# Minibinder variants against single-stranded DNA-binding protein

The binder covers a surface of β-strands and adjoining loops on single-stranded DNA-binding protein, where exposed aromatic side chains lie among charged and polar ones. It is an 80-residue helical minibinder, and its first helix makes most of the contacts.

Target sequence: MAGINKVILVGNLGQKPEIKYATNGNAITNLSIATSESWTDRATGQKQEKTEWHRVSVFGKLAEIIGQYCDKGSKLYVEGKLQTRKWQDQSGADRYTTEVVVSGFGGTIQMLDSRNTAGASTPAPQQQQAAPQSAPIQQSQTPVADPITPVDNSGFDDDIPF

Starting binder sequence: SPDEMLEDLQIRALRLLYDFQDLIKKMEKEGDTDVDVIKRAYAELEKFLAENGLADDEDAREIHAEARALMEKMIAKYQQ

Structure prediction before any mutation:
């Protein structure tokens, strides 16, 4: 058996998706998806919360759907696979980027909020109580003139360089 | 499966085109006119297509043509 390469994420979009098209209509959308965990610190008794940001690249028809119907804060279920690509930055140095890729083979994205609202809404987890948005966005410092490499993917063009 | 492998290669090629376009946008925003940066990025895309036998694949040919046209446009722009 060749092995399994599967990633499942449930989280919220950090930015409105921007769709990019190649000349003949092939679409790509890069997403920044936040997932949060919380726990009580055993040494202090204080509640802690940690947000992880995930690079997700969506290709094809799914990219068009996500770009049309999703906005900052949209909750998504994602199935994809890890993929690492090599590219060169402006100085000619090799860089490696790992991301979750969603395409037609074995991948899916489902919107978990208003679009299919068959009464399954789950507003109880108030994940938006600042924790997942404040850490990465404050780190971004507003992308007025991101002086950093063009490696900033649109899914993470909110100033998380990689 | 061969179909899954081909799709994976086509997606990687499309990703490289996207990275090349983003590099060009960043260079324009910063006023960077170093033509060698553009040539190296294009060469990486072209190398990927050649090494993976995508020369006759319709999607890959379109990706290659778009990248080449963009490279040639930027080189002409920066040659003064």
């Amino acid at each position: 058996m060749a092995g399994i390469n599967k990633v499942i994420l449930v989280g919220n979009l950090g930015q409105k998706p921007e769709i990019k098209y190649a000349t003949n209509g092939n679409a790509i959308t890069n997403l920044s998806i936040a997932t949060s965990e919380s726990w009580t610190d055993r040494a202090t008794g204080q509640k802690q919360e940690k947000t992880e940001w995930h690079r997700v690249s969506v290709f094809g028809k799914l990219a068009e759907i996500i770009g049309q119907y999703c906005d900052k804060g949209s909750k998504l279920y994602v199935e994809g696979k890890l993929q690492t690509r090599k590219w060169q930055d402006q100085s000619g140095a090799d860089r490696y980027t790992t991301e979750v890729v969603v395409s037609g083979f074995g991948g899916t994205i489902q919107m978990l909020d208003s679009r299919n609202t068959a009464g399954a809404s789950t507003p109880a987890p108030q994940q938006q109580q600042a924790a997942p948005q404040s850490a990465p966005i404050q780190q971004s410092q507003t992308p007025v003139a991101d002086p950093i490499t063009p490696v900033d993917n649109s899914g993470f063009d909110d100033d998380i360089p990689f | 499966s061969p179909d899954e492998m081909l799709e994976d290669l086509q997606i990687r090629a499309l990703r490289l085109l996207y990275d090349f376009q983003d590099l060009i946008k960043k260079m324009e925003k910063e006023g960077d006119t170093d033509v060698d940066v553009i040539k190296r990025a294009y060469a990486e895309l072209e190398k990927f297509l050649a090494e993976n036998g995508l020369a006759d694949d319709e999607d890959a040919r379109e990706i290659h043509a778009e990248a080449r046209a963009l490279m040639e446009k930027m080189i002409a722009k920066y040659q003064q």

Every structure and binding outcome described here is computed, not measured. Each round applies binder mutations to the working design, the best variant so far.

## Round 1: R15I and K26R

In helix 1, Arg15 touches target Ile28, Phe59 and Arg85, hydrogen-bonds to Asn30 and Ser57, and forms a salt bridge with Glu99. Binder Lys26 grazes target Gln90. The pair makes for a worse predicted binder, with no reliable pose. Isoleucine cannot replace arginine's polar contacts, although either mutation could be responsible.

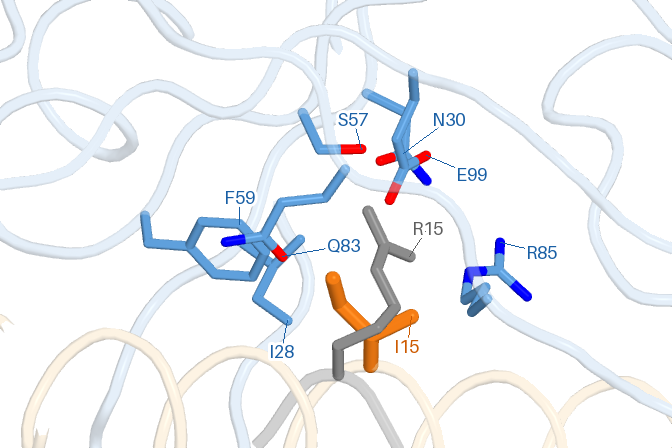
R15I near target Ile28, Phe59 and Glu99, with the old side chain gray, the new one orange and target residues blue. Here and below, any dashes link polar atoms that lie close in one sampled model; some don't hold up in repeat predictions, and the text doesn't count them.

## Round 2: E7D and R40P

Glu7 in helix 1 hydrogen-bonds to the target backbone at Gly104 and Phe105, while Arg40 in helix 2 skims the target's Gln90 loop. Predicted binding suffers, and the binder's placement becomes uncertain. Aspartate may be too short, and proline may disrupt the helix.

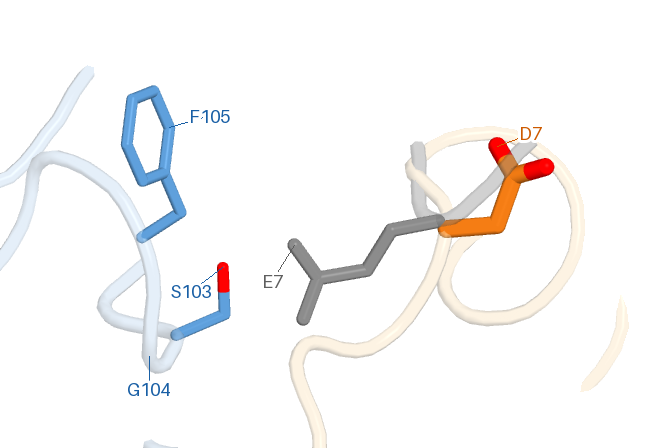
E7D near target Ser103, Gly104 and Phe105.

## Round 3: K26M

Binder Lys26 makes only marginal contact with target Gln90. The K26M variant is predicted to perform worse than the working design. No dependable pose emerges, and so faint a contact does not explain the loss.

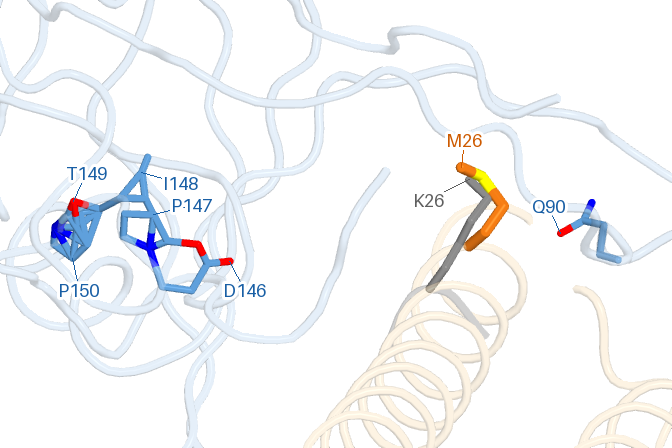
K26M with target Gln90 and Asp146 through Pro150.

## Round 4: D59V and E62S

In helix 3, Asp59 brushes target Asn24 and Asn26, and Glu62 hydrogen-bonds to that same Asn24. The pair is neutral for predicted binding and is not kept. Val59 remains peripheral, and Ser62 touches target Asn24 without the hydrogen bond, which suggests the bond is dispensable.

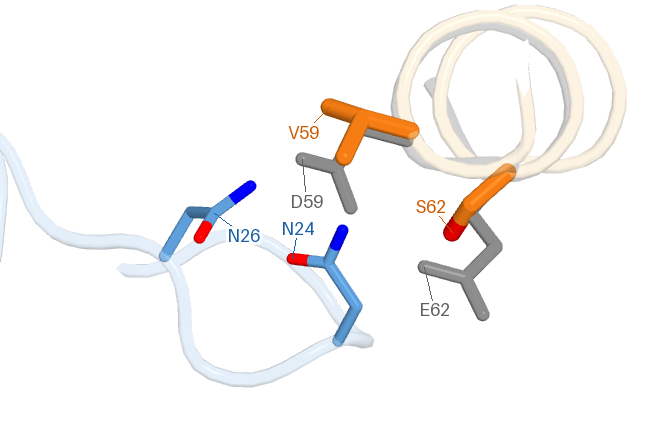
D59V and E62S near target Asn24 and Asn26.

## Round 5: L14I and E30K

In helix 1, Leu14 rests against target Asn26 and Phe59, and Glu30 hydrogen-bonds to target Gln90. Predicted binding is essentially unchanged, so the working design stands. The pose shifts: Ile14 meets target Ala22 and Ile28, while Lys30 retains the hydrogen bond. New contacts with the target's tail may offset losses such as the salt bridge from binder Asp22 to target Lys20.

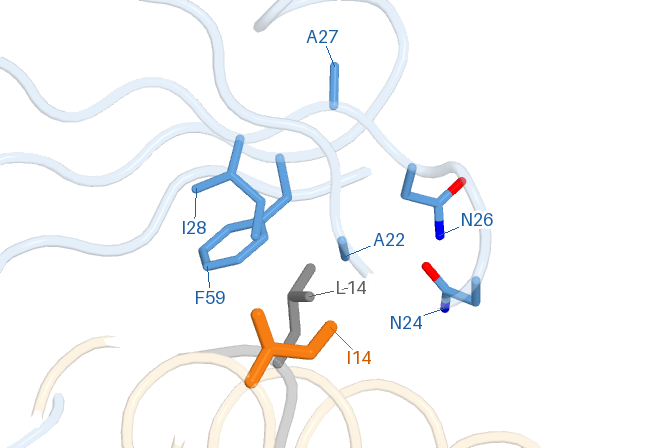
L14I near target Ala22, Asn26, Ile28 and Phe59.

## Round 6: R12Q

Arg12 in helix 1 lies against target Gln83. R12Q makes for a comparable predicted binder and is not kept. Glutamine touches target Gln83 and Arg85 as other contacts rearrange, so a positive charge seems unnecessary here.

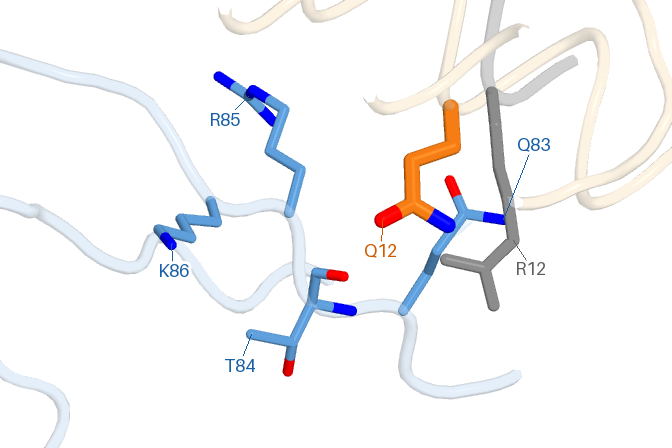
R12Q near target Gln83 and Arg85.

## Round 7: D8N and E66R

Asp8 in helix 1 forms a salt bridge with target Lys81 and a hydrogen bond with Gln83. Glu66 in helix 3 hydrogen-bonds to target Thr23, including its backbone. Modelled binding suffers, leaving no trustworthy pose. Losing either carboxylate could account for this.

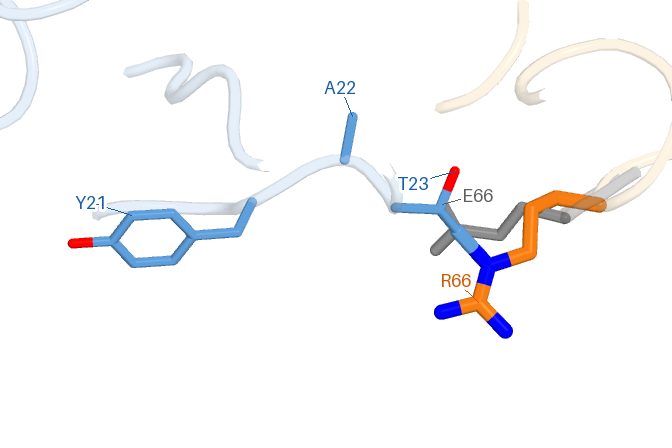
E66R near target Tyr21, Ala22 and Thr23.

## Round 8: K29R

Lys29 in helix 1 has no persistent target contact. The variant is predicted to perform on par with the working design, which stays in place. Arginine also finds no steady partner, consistent with a conservative change outside the interface.

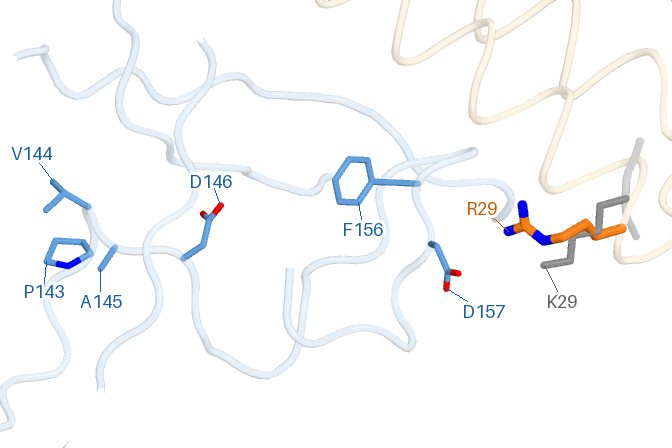
K29R with target Pro143, Asp146, Phe156 and Asp157.

## Round 9: E4M and Q21D

In helix 1, Glu4 leans on target Phe105, while Gln21 has no lasting target contact. The pair is a predicted downgrade, with no well-defined complex. The contacts offer no clear cause, although aspartate's low helix propensity may contribute.

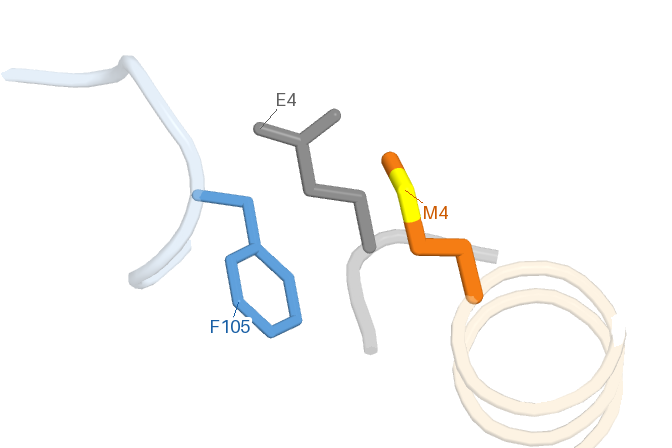
E4M near target Phe105.

## Round 10: I11N

Ile11 in helix 1 sits against target Phe59. In predicted binding the variant is improved, and I11N enters the working design. Asn11 still meets that ring, but the pose shifts. An amide without isoleucine's β-branch may let the helix settle better, although the contacts alone do not explain the gain.

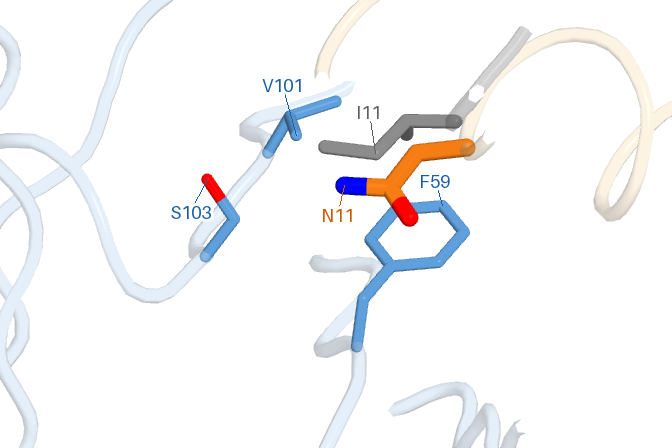
I11N near target Phe59, Val101 and Ser103.

## Round 11: R15V and E66N

Binder Arg15 now engages target Asn30, Arg85 and Glu99, and binder Glu66 still hydrogen-bonds to target Thr23. These mutations make for a far worse predicted binder that cannot be placed reliably. Valine offers no salt bridge and asparagine has less reach than glutamate, so both may contribute.

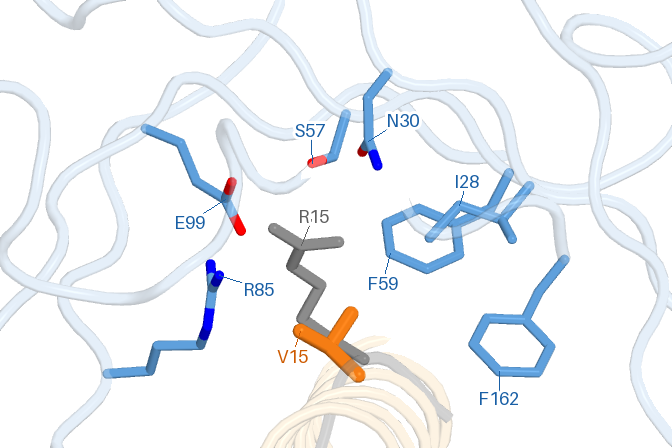
R15V near target Asn30, Phe59, Arg85 and Glu99.

## Round 12: D19G and E66R

Asp19 in helix 1 forms a salt bridge with target Arg85 and touches Trp87, while binder Glu66 holds target Thr23. Predicted binding suffers severely, and the pose is unresolved. Both acidic groups disappear and glycine may loosen the helix, but these effects cannot be separated.

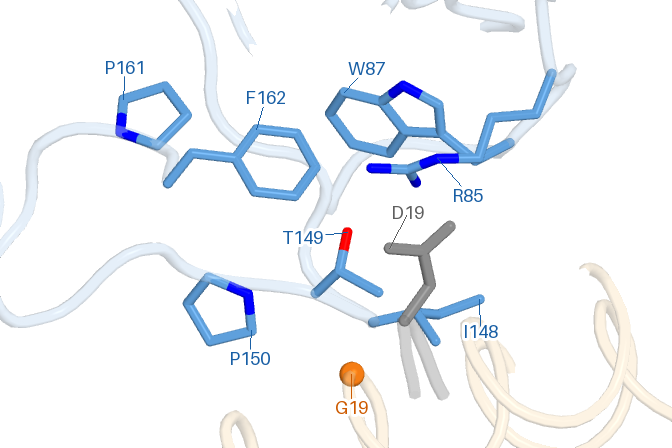
D19G near target Arg85 and Trp87.

## Round 13: D3A and D59T

Asp3 in helix 1 grazes target Phe105, and Asp59 in helix 3 skims target Asn24 and Asn26. The variant is predicted to perform far better than the working design and replaces it. Ala3 has no steady contact and Thr59 stays marginal, but binder Tyr18 gains hydrogen bonds to the target backbone at Tyr21 and Ala22. The benefit may be indirect, through helix stability or reduced negative charge, and neither mutation can be credited alone.

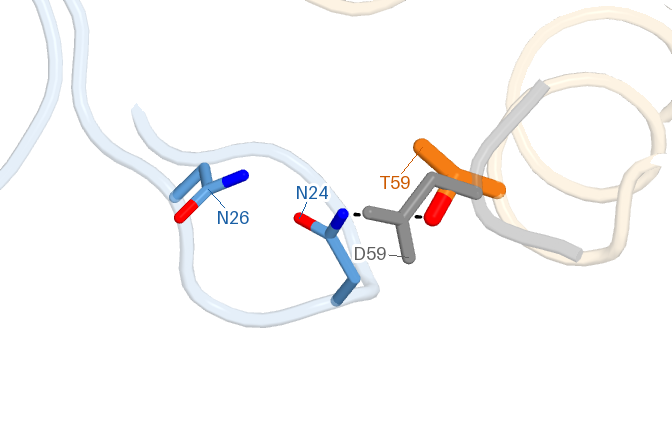
D59T near target Asn24 and Asn26.

## Round 14: E7Y and V37L

Binder Glu7 lies against target Phe105, and Val37 in helix 2 meets target Gln90 and Gly92. The pair is a downgrade to predicted binding. Both new residues keep those partners, while binder Glu44 loses contact with target Gln88. Extra bulk at either site may disturb the fit.

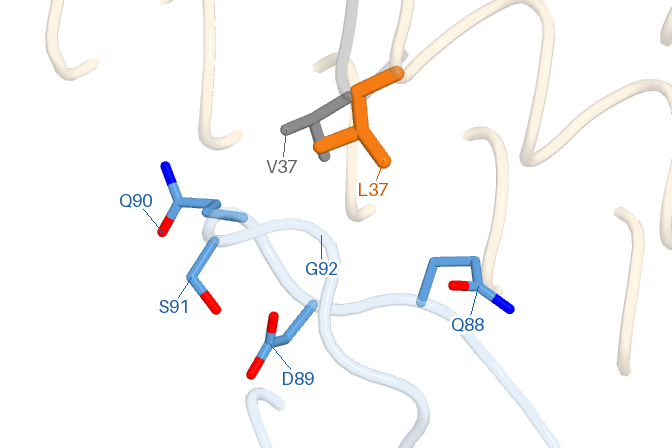
V37L near target Gln88, Gln90 and Gly92.

## Round 15: Y18F and K26E

Besides bonding to the target backbone, Tyr18 in helix 1 rests on target Lys20 and Ile28. Binder Lys26 now lies against target Gln90. Modelled binding is improved, and both mutations carry forward. Phe18 gives up the hydrogen bonds but nestles against target Lys20, Tyr21, Ala22 and Ile28. Binder Glu26 keeps the Gln90 contact, and binder Glu66 settles against target Ala22 and Thr23. Removing the hydroxyl may permit a closer fit, though this round does not separate the mutations.

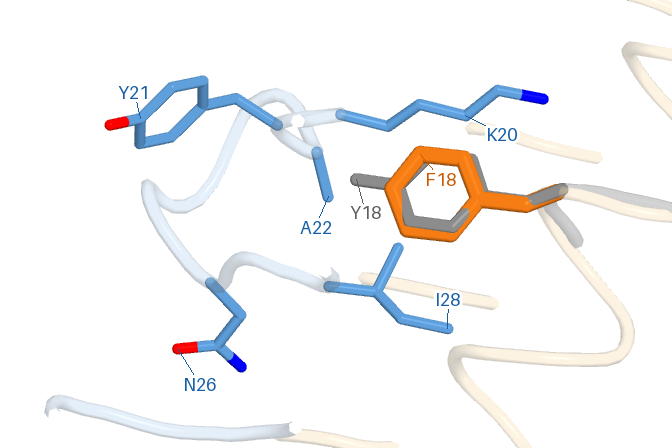
Y18F near target Lys20, Tyr21, Ala22 and Ile28.

## Round 16: R15A and D19G

Binder Arg15 and Asp19, a helical turn apart, form salt bridges with target Glu99 and Arg85, respectively. Replacing them makes for a far worse predicted binder with no credible pose. The likely cause is the loss of complementary charges and side-chain packing at the center of the interface.

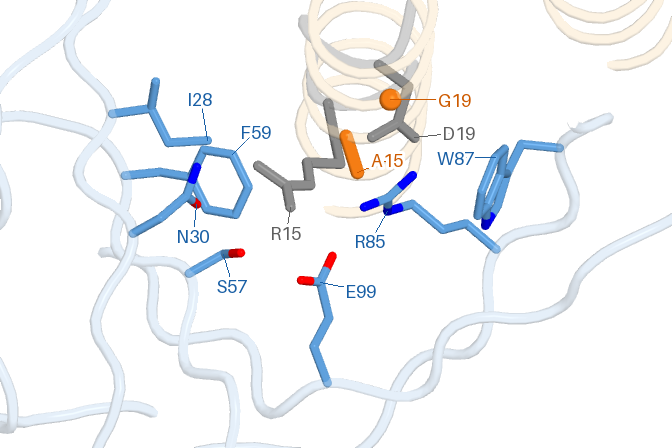
R15A and D19G near target Phe59, Arg85, Trp87 and Glu99.

## Round 17: E26K

Binder Glu26, which touches target Gln90, returns to lysine. Predicted binding is essentially unaffected, so Glu26 stays. Lysine makes the same contact, and the tie points to Y18F as the source of the gain in round 15.

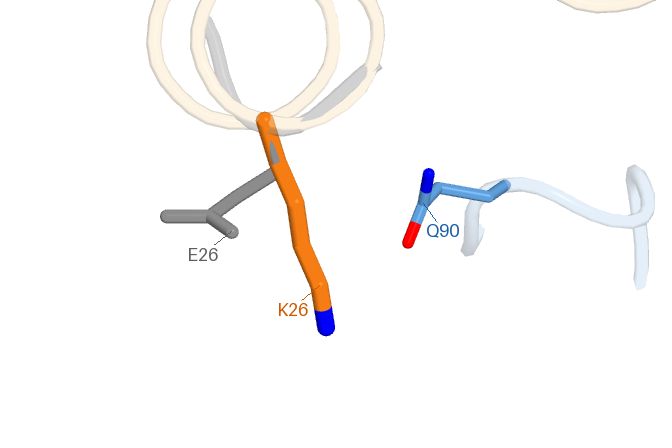
E26K near target Gln90.

## The resulting design

The best design overall carries D3A, I11N, Y18F, K26E and D59T. It is predicted to bind far better than the starting design, with a confidently modelled interface.

Final binder sequence: SPAEMLEDLQNRALRLLFDFQDLIKEMEKEGDTDVDVIKRAYAELEKFLAENGLADDETAREIHAEARALMEKMIAKYQQ

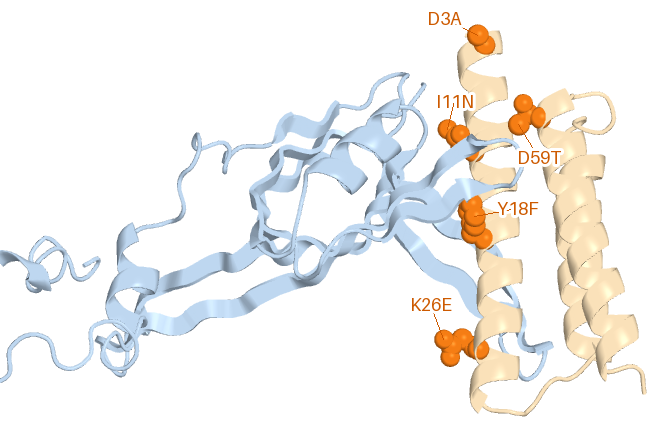
The whole final complex, with the target pale blue, the binder pale orange and side chains that differ from the start as orange spheres.

## What the target asks of a binder

The predictions favor a first helix that complements the target's charges, with binder Asp8, Arg15, Asp19 and Asp22 facing target Lys81, Glu99, Arg85 and Lys20, respectively. They also favor asparagine over isoleucine at position 11, against target Phe59, and phenylalanine over tyrosine at 18, against target Ile28. Binder Glu66 holds target Thr23, while binder Arg40 and Glu44 pair with target Asp94 and Lys86. At the binder's margins, Ala3 and Thr59 together are preferred to aspartates.

Binder positions 12, 14, 29, 30 and 62 tolerate the substitutions tried, and position 26 accepts lysine or glutamate but fares worse with methionine. Every variant that replaces Asp8, Arg15, Asp19 or Glu66 has weaker predicted binding, although none is changed alone. With the same caveat, the predictions argue against proline or glycine within the helices and against added bulk at positions 7 and 37.